# Designing a nanobody against Sm-like protein LSM6A

The target was Sm-like protein LSM6A from seed plants: MSGVEEKVSGTTKTPADFLKSIRGRPVVVKLNSGVDYRGTLTCLDGYMNIAMEQTEEYVNGQLKNKYGDAFIRGNNVLYISTVNMTVADGA

The starting nanobody, numbered sequentially rather than by an antibody scheme, was: QVQLVESGGGLVQAGDSLRLSCAASGLTVSSYYMGWFRQAPGREREFVASISRSGTIMYGTDSVKGRFAISRDNAKNTMYLQMNSLKPEDTAVYYCAAGRKFNGIPVLAYWGQGTQVTVSS

Computed backbone of the complex, before any changes:
Amino acid sequence: MSGVEEKVSGTTKTPADFLKSIRGRPVVVKLNSGVDYRGTLTCLDGYMNIAMEQTEEYVNGQLKNKYGDAFIRGNNVLYISTVNMTVADGA
Amino acid sequence: QVQLVESGGGLVQAGDSLRLSCAASGLTVSSYYMGWFRQAPGREREFVASISRSGTIMYGTDSVKGRFAISRDNAKNTMYLQMNSLKPEDTAVYYCAAGRKFNGIPVLAYWGQGTQVTVSS
Repeated sequence: MSGVEEKVSGTTKTPADFLKSIRGRPVVVKLNSGVDYRGTLTCLDGYMNIAMEQTEEYVNGQLKNKYGDAFIRGNNVLYISTVNMTVADGA
Repeated sequence: QVQLVESGGGLVQAGDSLRLSCAASGLTVSSYYMGWFRQAPGREREFVASISRSGTIMYGTDSVKGRFAISRDNAKNTMYLQMNSLKPEDTAVYYCAAGRKFNGIPVLAYWGQGTQVTVSS
């Protein structure tokens, strides 16, 4: 394990640092309609332009579509979460 | 680093009340968008309530509106969820979350480990 890094305890995350900290992480994009997009976040800016890869569309916990790479505008987004919302397939 | 620690969960009977606490360190609760979520077994995590930096409060469903009340105590750096008239369908692990809003949309990057609430009939 290379180096122990004490990250930014004296420097609170700026808005840009906050966005960088979640890039590359699994995310859920919850729409106002109740639809979820789940995938790996590749790009997110301050205007809520969202790019994702390995993107899947879920409705009521059921997989409805797979898109691969996807671009989502924030207009209908209720929230984005970095939580691992692992829902077992079928169970 | 940021830590959110929930407490106050437990086993209660229908009709009882509980107050959940989310103690924060590494961030100031009044400077972040803060929220409560819950997850029952076999279900997706569900939005319960949130409070913005300015104090604007939102609730996830009509069934919790009027029974649950979110608040914060800036001096204690703690967010609360007062849950009244509890029902068995409120049984879940309750999580607090923190994030920032961009273009009016919350991006939730910090999560607690959860506190179990079980409501028996």

The structures and binding outcomes described here were all computed, with no experimental measurement behind them.

1. The first mutant changed nanobody arginine 100 to leucine and leucine 108 to glycine, both in CDR3. By the model's reckoning, it bound far more weakly than the starting design. Arg100 had rested on target Phe18, and the Leu108 backbone had hydrogen-bonded to target Ile80 and Thr82. No reliable binding mode emerged. Glycine may have loosened that backbone pairing, though either replacement could have been responsible.

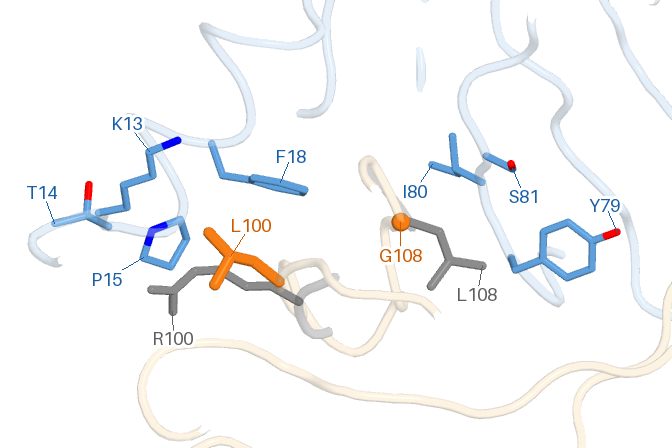
Leucine 108 to glycine and arginine 100 to leucine near target Phe18 and Ile80, with old side chains gray, new ones orange and target residues blue. Dashes in these pictures mark polar contacts in a single prediction; the text follows the consensus of the predictions, so the two can differ.

2. Next came phenylalanine 102 to leucine, asparagine 103 to glutamine and alanine 109 to valine. As I read the prediction, these CDR3 replacements were a non-event for binding. Leu102 kept target Phe18 and Leu19 but traded Pro15 and Met48 for Leu44. Gln103 met target Gly46, and Val109 added Ile22 and Thr82, perhaps offsetting the lost ring.

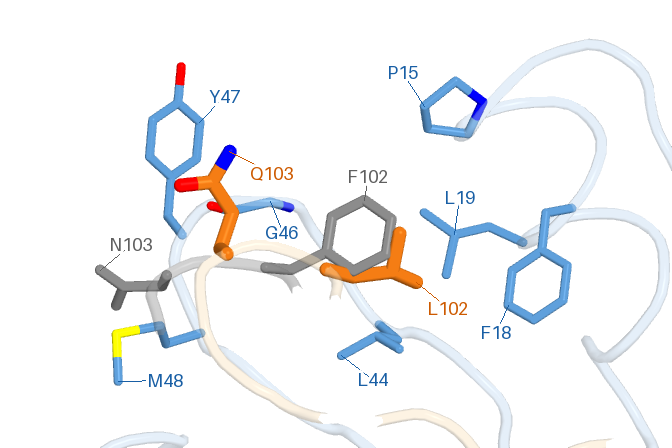
Phenylalanine 102 to leucine and asparagine 103 to glutamine near target Phe18, Leu19 and Gly46.

3. Here CDR3 tyrosine 110 to phenylalanine kept predicted binding steady. Without its hydroxyl, the ring only grazed target Phe18, while neighbouring binder Trp111 picked up target Ser81 and Met85, possibly in compensation.

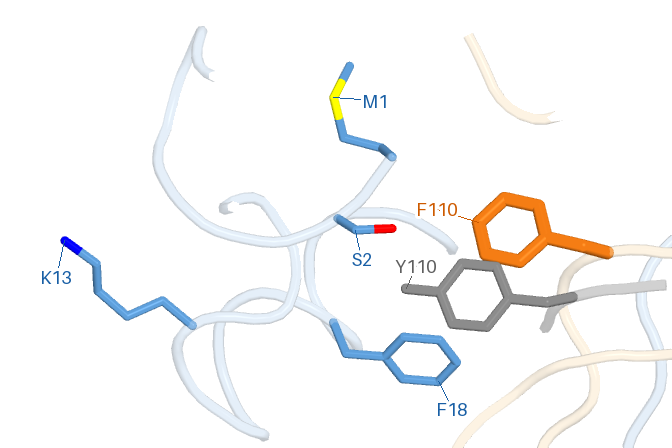
Tyrosine 110 to phenylalanine near target Phe18.

4. Within CDR3, isoleucine 105 to valine increased predicted affinity, and this mutant became the current lead. The shorter side chain kept target Met48, Val77 and Tyr79 and let go of Gly74, while binder Leu108 gained contact with Tyr79. Trimming a carbon may have let the loop sit more comfortably.

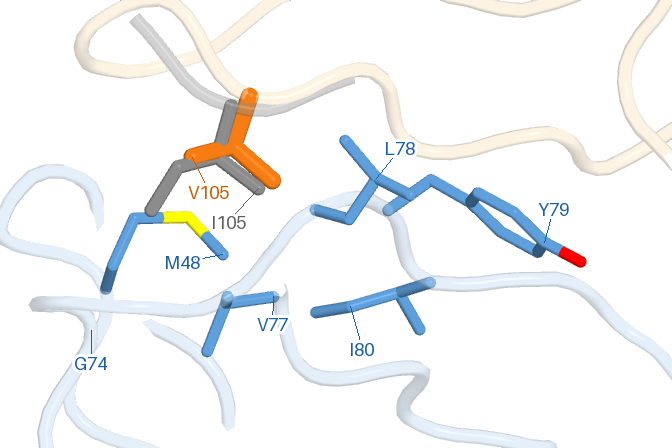
Isoleucine 105 to valine near target Met48, Val77 and Tyr79.

5. This mutant combined arginine 100 to leucine, phenylalanine 102 to tyrosine, valine 105 to isoleucine and proline 106 to valine. What they did, basically, was reduce predicted binding sharply. The nanobody shifted, Leu100 lacked arginine's hydrogen bond to target Thr12, and Tyr102 left target Pro15, Phe18 and Met48. Val106 preserved proline's contacts. A hydroxyl may have suited that greasy patch poorly, but its effect was not isolated.

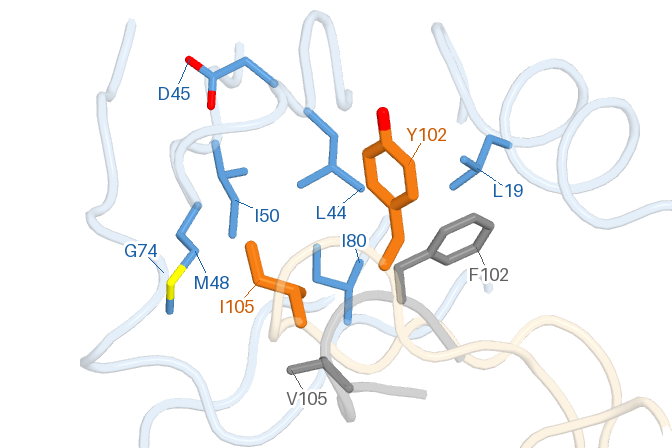
Valine 105 to isoleucine and phenylalanine 102 to tyrosine near target Leu19, Leu44 and Met48.

6. Given threonine 56 to lysine, arginine 100 to tyrosine and asparagine 103 to serine, the mutant was expected to outbind the current lead, and took its place. In a shifted pose, Tyr100 lay against target Thr14, Pro15 and Phe18 and hydrogen-bonded to the Lys13 backbone. Ser103 bonded to the backbone of target Asp45. Lys56, in CDR2, made no lasting contact, so the CDR3 pair seemed the likelier cause.

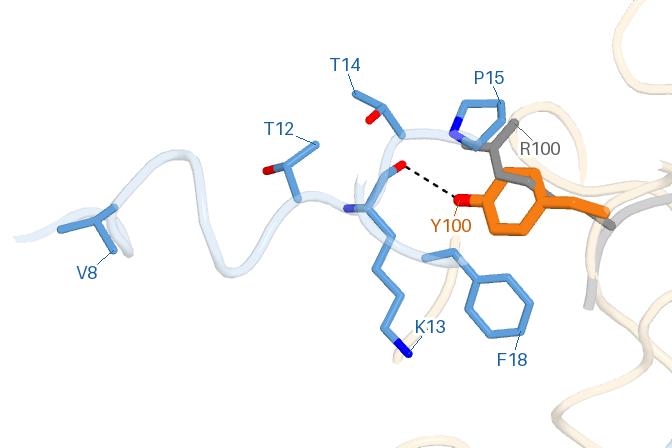
Arginine 100 to tyrosine near target Lys13, Thr14, Pro15 and Phe18.

7. With valine 29 to isoleucine and tyrosine 32 to arginine in CDR1, the model reckoned the mutant about as good a binder as the current lead. Ile29 stayed clear of the interface, and Arg32 merely brushed target Thr11 and Thr12. Binder Trp111 lost target Met85 at no evident cost.

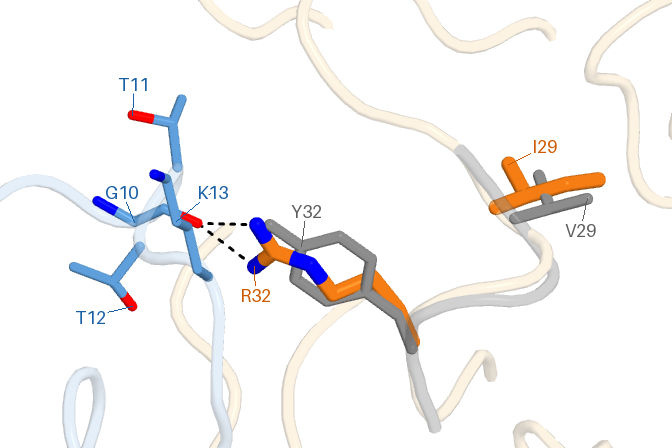
Tyrosine 32 to arginine and valine 29 to isoleucine, with target Thr11 and Thr12.

8. To my eye, tyrosine 100 to phenylalanine made no real difference to computed binding. The hydrogen bond to target Lys13 and the contact with Thr14 disappeared, but the ring stayed on Pro15 and Phe18. The hydroxyl therefore looked dispensable.

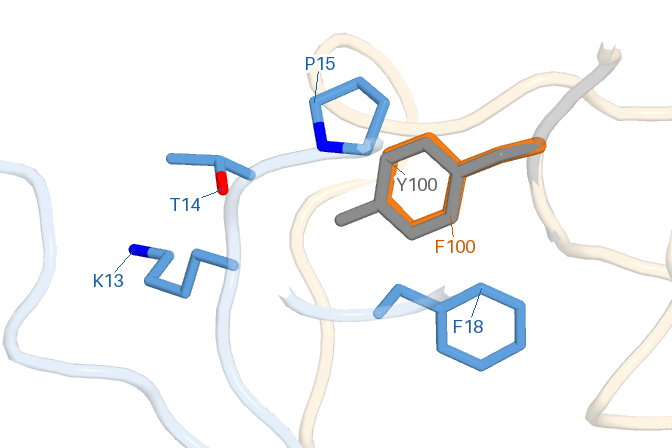
Tyrosine 100 to phenylalanine near target Lys13, Pro15 and Phe18.

9. Here tyrosine 32 to arginine with tyrosine 33 to threonine lowered predicted binding. Neither CDR1 position held the target before or after, so direct contacts offered no explanation. The nanobody did move, and its Ser103 lost target Asp45 and Met48, suggesting an indirect effect on CDR3.

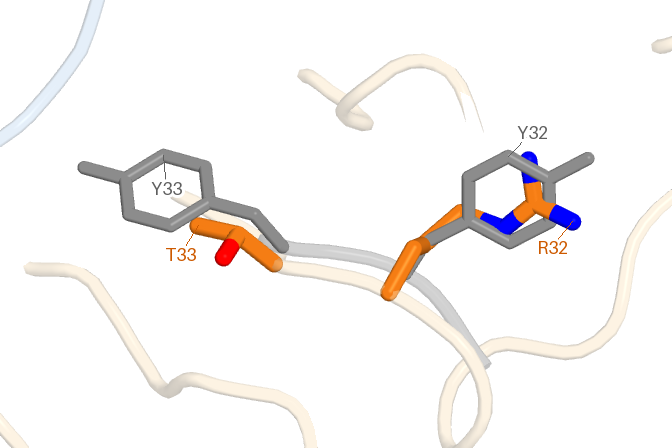
Tyrosine 32 to arginine and tyrosine 33 to threonine, with the old binder laid onto the new pose.

10. On its own, valine 29 to isoleucine did not alter the nanobody's modelled affinity. Neither side chain engaged the target, so the extra carbon presumably had nothing to contribute.

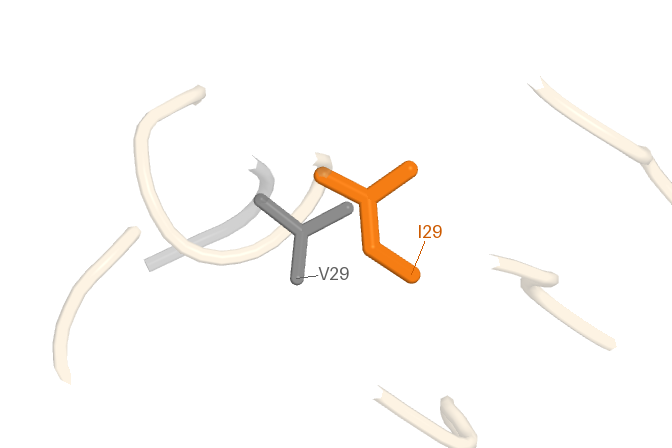
Valine 29 to isoleucine, with no target residue close enough to draw.

11. This mutant took tyrosine 32, tyrosine 100 and proline 106 each to tryptophan. Their net effect was a steep fall in predicted binding. Each ring found a partner: Trp32 on target Thr11, Trp100 on Thr14, Pro15 and Phe18, and Trp106 on Tyr79. But the pose changed, binder Phe102 lost target Leu44, and binder Ser103 lost Asp45 and Met48. The combined bulk probably displaced the loop.

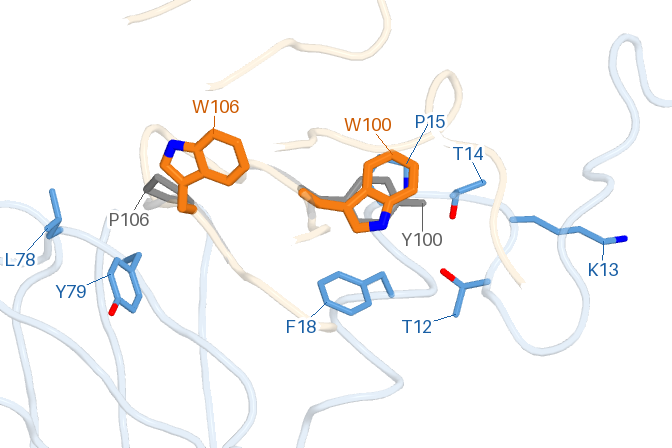
Tyrosine 100 and proline 106, each to tryptophan, near target Phe18 and Tyr79.

12. Given tyrosine 100 to tryptophan, valine 105 to histidine and valine 107 to arginine, binding was expected to fall far short of the current lead's. The nanobody could not be placed with confidence. Both valines had sat against target Ile80, and Val107 against Phe18 too, so I suspected the cost of burying larger, polar or charged groups there.

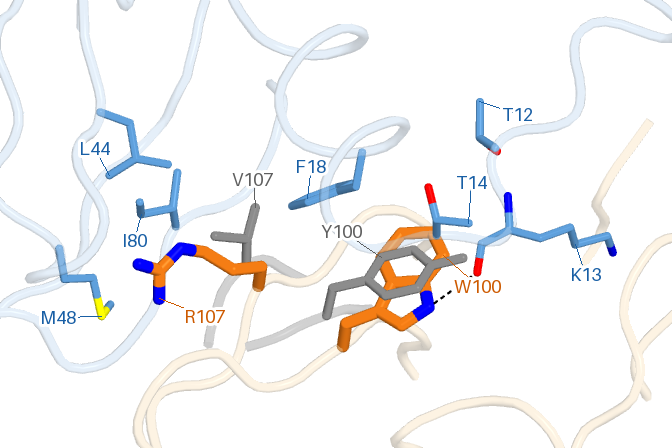
Valine 107 to arginine and tyrosine 100 to tryptophan near target Phe18, Leu44 and Ile80.

13. Tyrosine 33 to threonine with leucine 108 to phenylalanine gave, by the model's estimate, a stronger binder, which became the current lead. Thr33 stayed off the target, and Phe108 kept the backbone pairing with target Ile80 and Thr82. As the nanobody resettled, its framework Glu44 formed a salt bridge with target Arg38, and its Arg45 hydrogen-bonded to the backbone of target Thr82 and Val83. These gains may have outweighed contacts lost by binder Phe102 and Ser103.

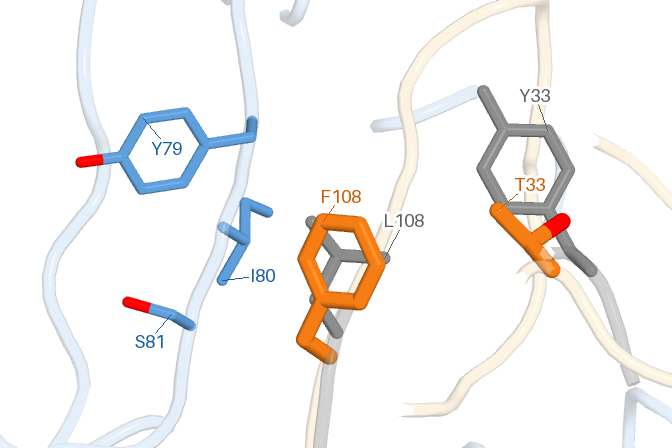
Leucine 108 to phenylalanine and tyrosine 33 to threonine, with target Tyr79, Ile80 and Ser81.

14. I saw phenylalanine 102 to isoleucine with valine 107 to isoleucine as neutral for predicted binding. Ile102 left target Pro15, Phe18 and Leu19 and lay on Gly46 and Met48. Ile107 held target Phe18 and Ile80, exchanging Leu44 for Met48. This patch apparently accepted different hydrocarbon shapes.

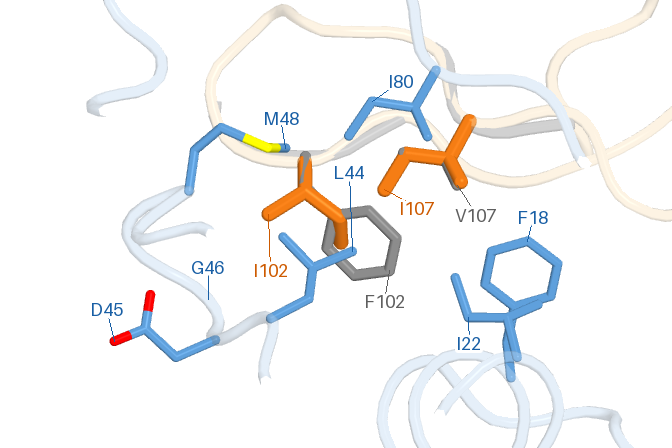
Phenylalanine 102 and valine 107, each to isoleucine, near target Phe18, Met48 and Ile80.

15. Here the reversal of phenylalanine 108 to leucine lowered computed binding, so Phe108 stayed. This isolated the phenylalanine as beneficial in the current lead. The backbone bonds to target Ile80 and Thr82 survived, however, so the contacts did not reveal why.

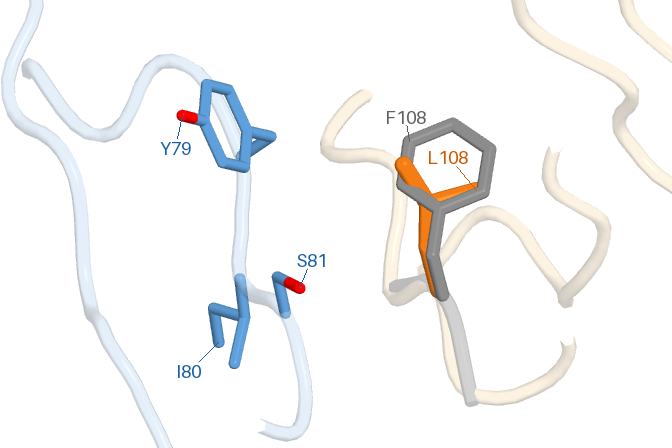
Phenylalanine 108 to leucine near target Tyr79, Ile80 and Ser81.

16. Within this newer lead, valine 29 to isoleucine again left predicted affinity essentially unchanged. The CDR1 position still had no stable contact with the target.

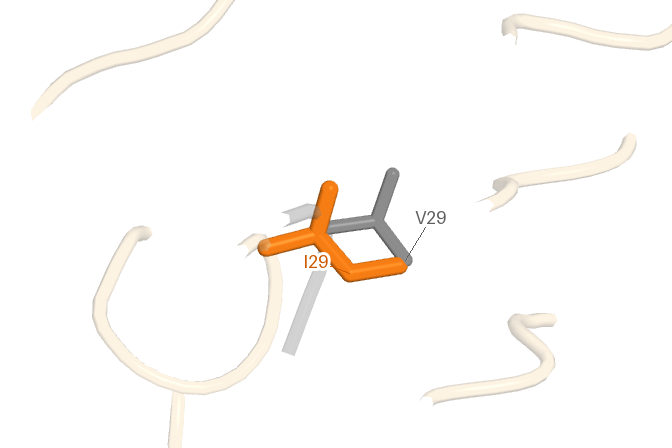
Valine 29 to isoleucine, with no target residue within drawing range.

17. This mutant combined tyrosine 32 to arginine, isoleucine 57 to proline, lysine 101 to glutamine and serine 103 to asparagine. What they did together was boost predicted binding, and all were carried into the current lead. Ser103 had hydrogen-bonded to the backbone of target Gly46; the longer Asn103 bonded to that of Tyr47 and leaned against the residue. The other replacements made no persistent contact, though they may have helped by shaping the loops.

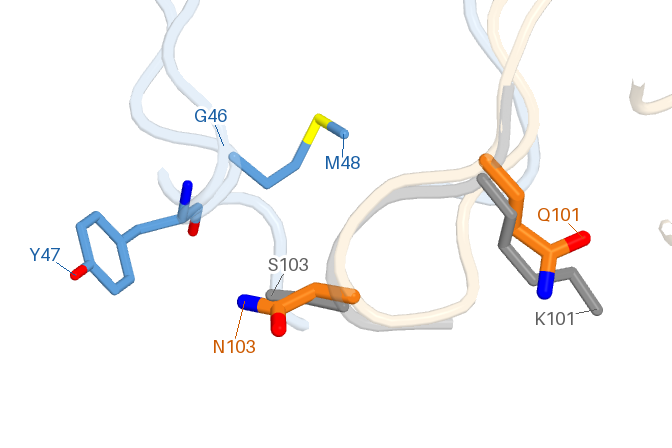
Serine 103 to asparagine and lysine 101 to glutamine, with target Gly46, Tyr47 and Met48.

18. Given tyrosine 100 to glutamate, the mutant was expected to bind about as well as the current lead. Glu100 kept target Phe18 but gave up Thr14 and Pro15. Binder Met58 and Phe108 gained target Leu78 and Tyr79 respectively, perhaps making up the difference. A ring at 100 was apparently not essential.

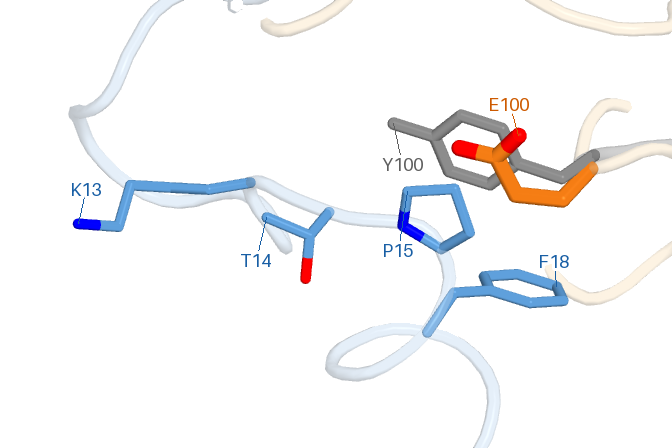
Tyrosine 100 to glutamate near target Thr14, Pro15 and Phe18.

19. With tyrosine 100 to leucine and phenylalanine 108 to leucine, the model judged the mutant a far weaker binder than the current lead. In an altered pose, Leu100 left target Thr14 and Phe18, Leu108 lost the backbone bond to target Thr82, and binder Arg45 lost its bonds to Thr82 and Val83. Leucine at 108 had already hurt alone, and Leu100 may have compounded the damage.

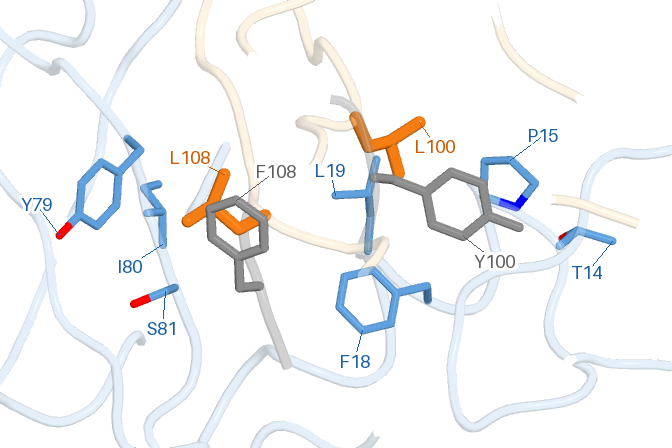
Tyrosine 100 and phenylalanine 108, each to leucine, near target Pro15, Phe18 and Ile80.

The best design was mutant 17, predicted to bind far better than the start. It carried Arg32, Thr33, Lys56, Pro57, Tyr100, Gln101, Val105 and Phe108, with Asn103 restored: QVQLVESGGGLVQAGDSLRLSCAASGLTVSSRTMGWFRQAPGREREFVASISRSGKPMYGTDSVKGRFAISRDNAKNTMYLQMNSLKPEDTAVYYCAAGYQFNGVPVFAYWGQGTQVTVSS

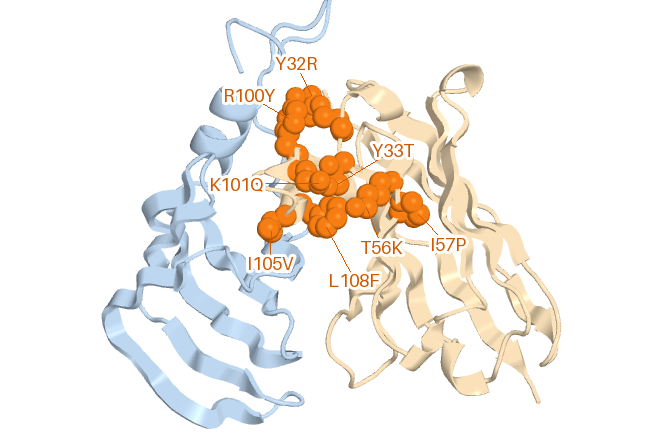
The final complex, with the target pale blue, the binder pale orange and side chains that differ from the start as orange spheres.

The predictions favored a CDR3 that covered the target's hydrophobic surface around Pro15, Phe18, Leu19 and Met48, while pairing its backbone at 106 and 108 with the target strand at Ile80 and Thr82. In the binder, they preferred valine over isoleucine at 105 and phenylalanine over leucine at 108, the preferences isolated by single replacements. Hydrocarbon side chains suited 102 and 107, and a small hydrogen-bonding residue suited 103. Position 100 accepted tyrosine, phenylalanine or glutamate, each touching target Phe18. The framework completed the interface, with Phe37 and Phe47 on target Tyr79, Glu44 paired with target Arg38, and Arg45 and Trp111 bonded to target Thr82.

The predictions disfavored combinations that put glycine at binder position 108, polar or charged groups at 105 and 107, leucine or tryptophan at 100, or larger residues in place of Pro106, although none of those replacements was tested alone.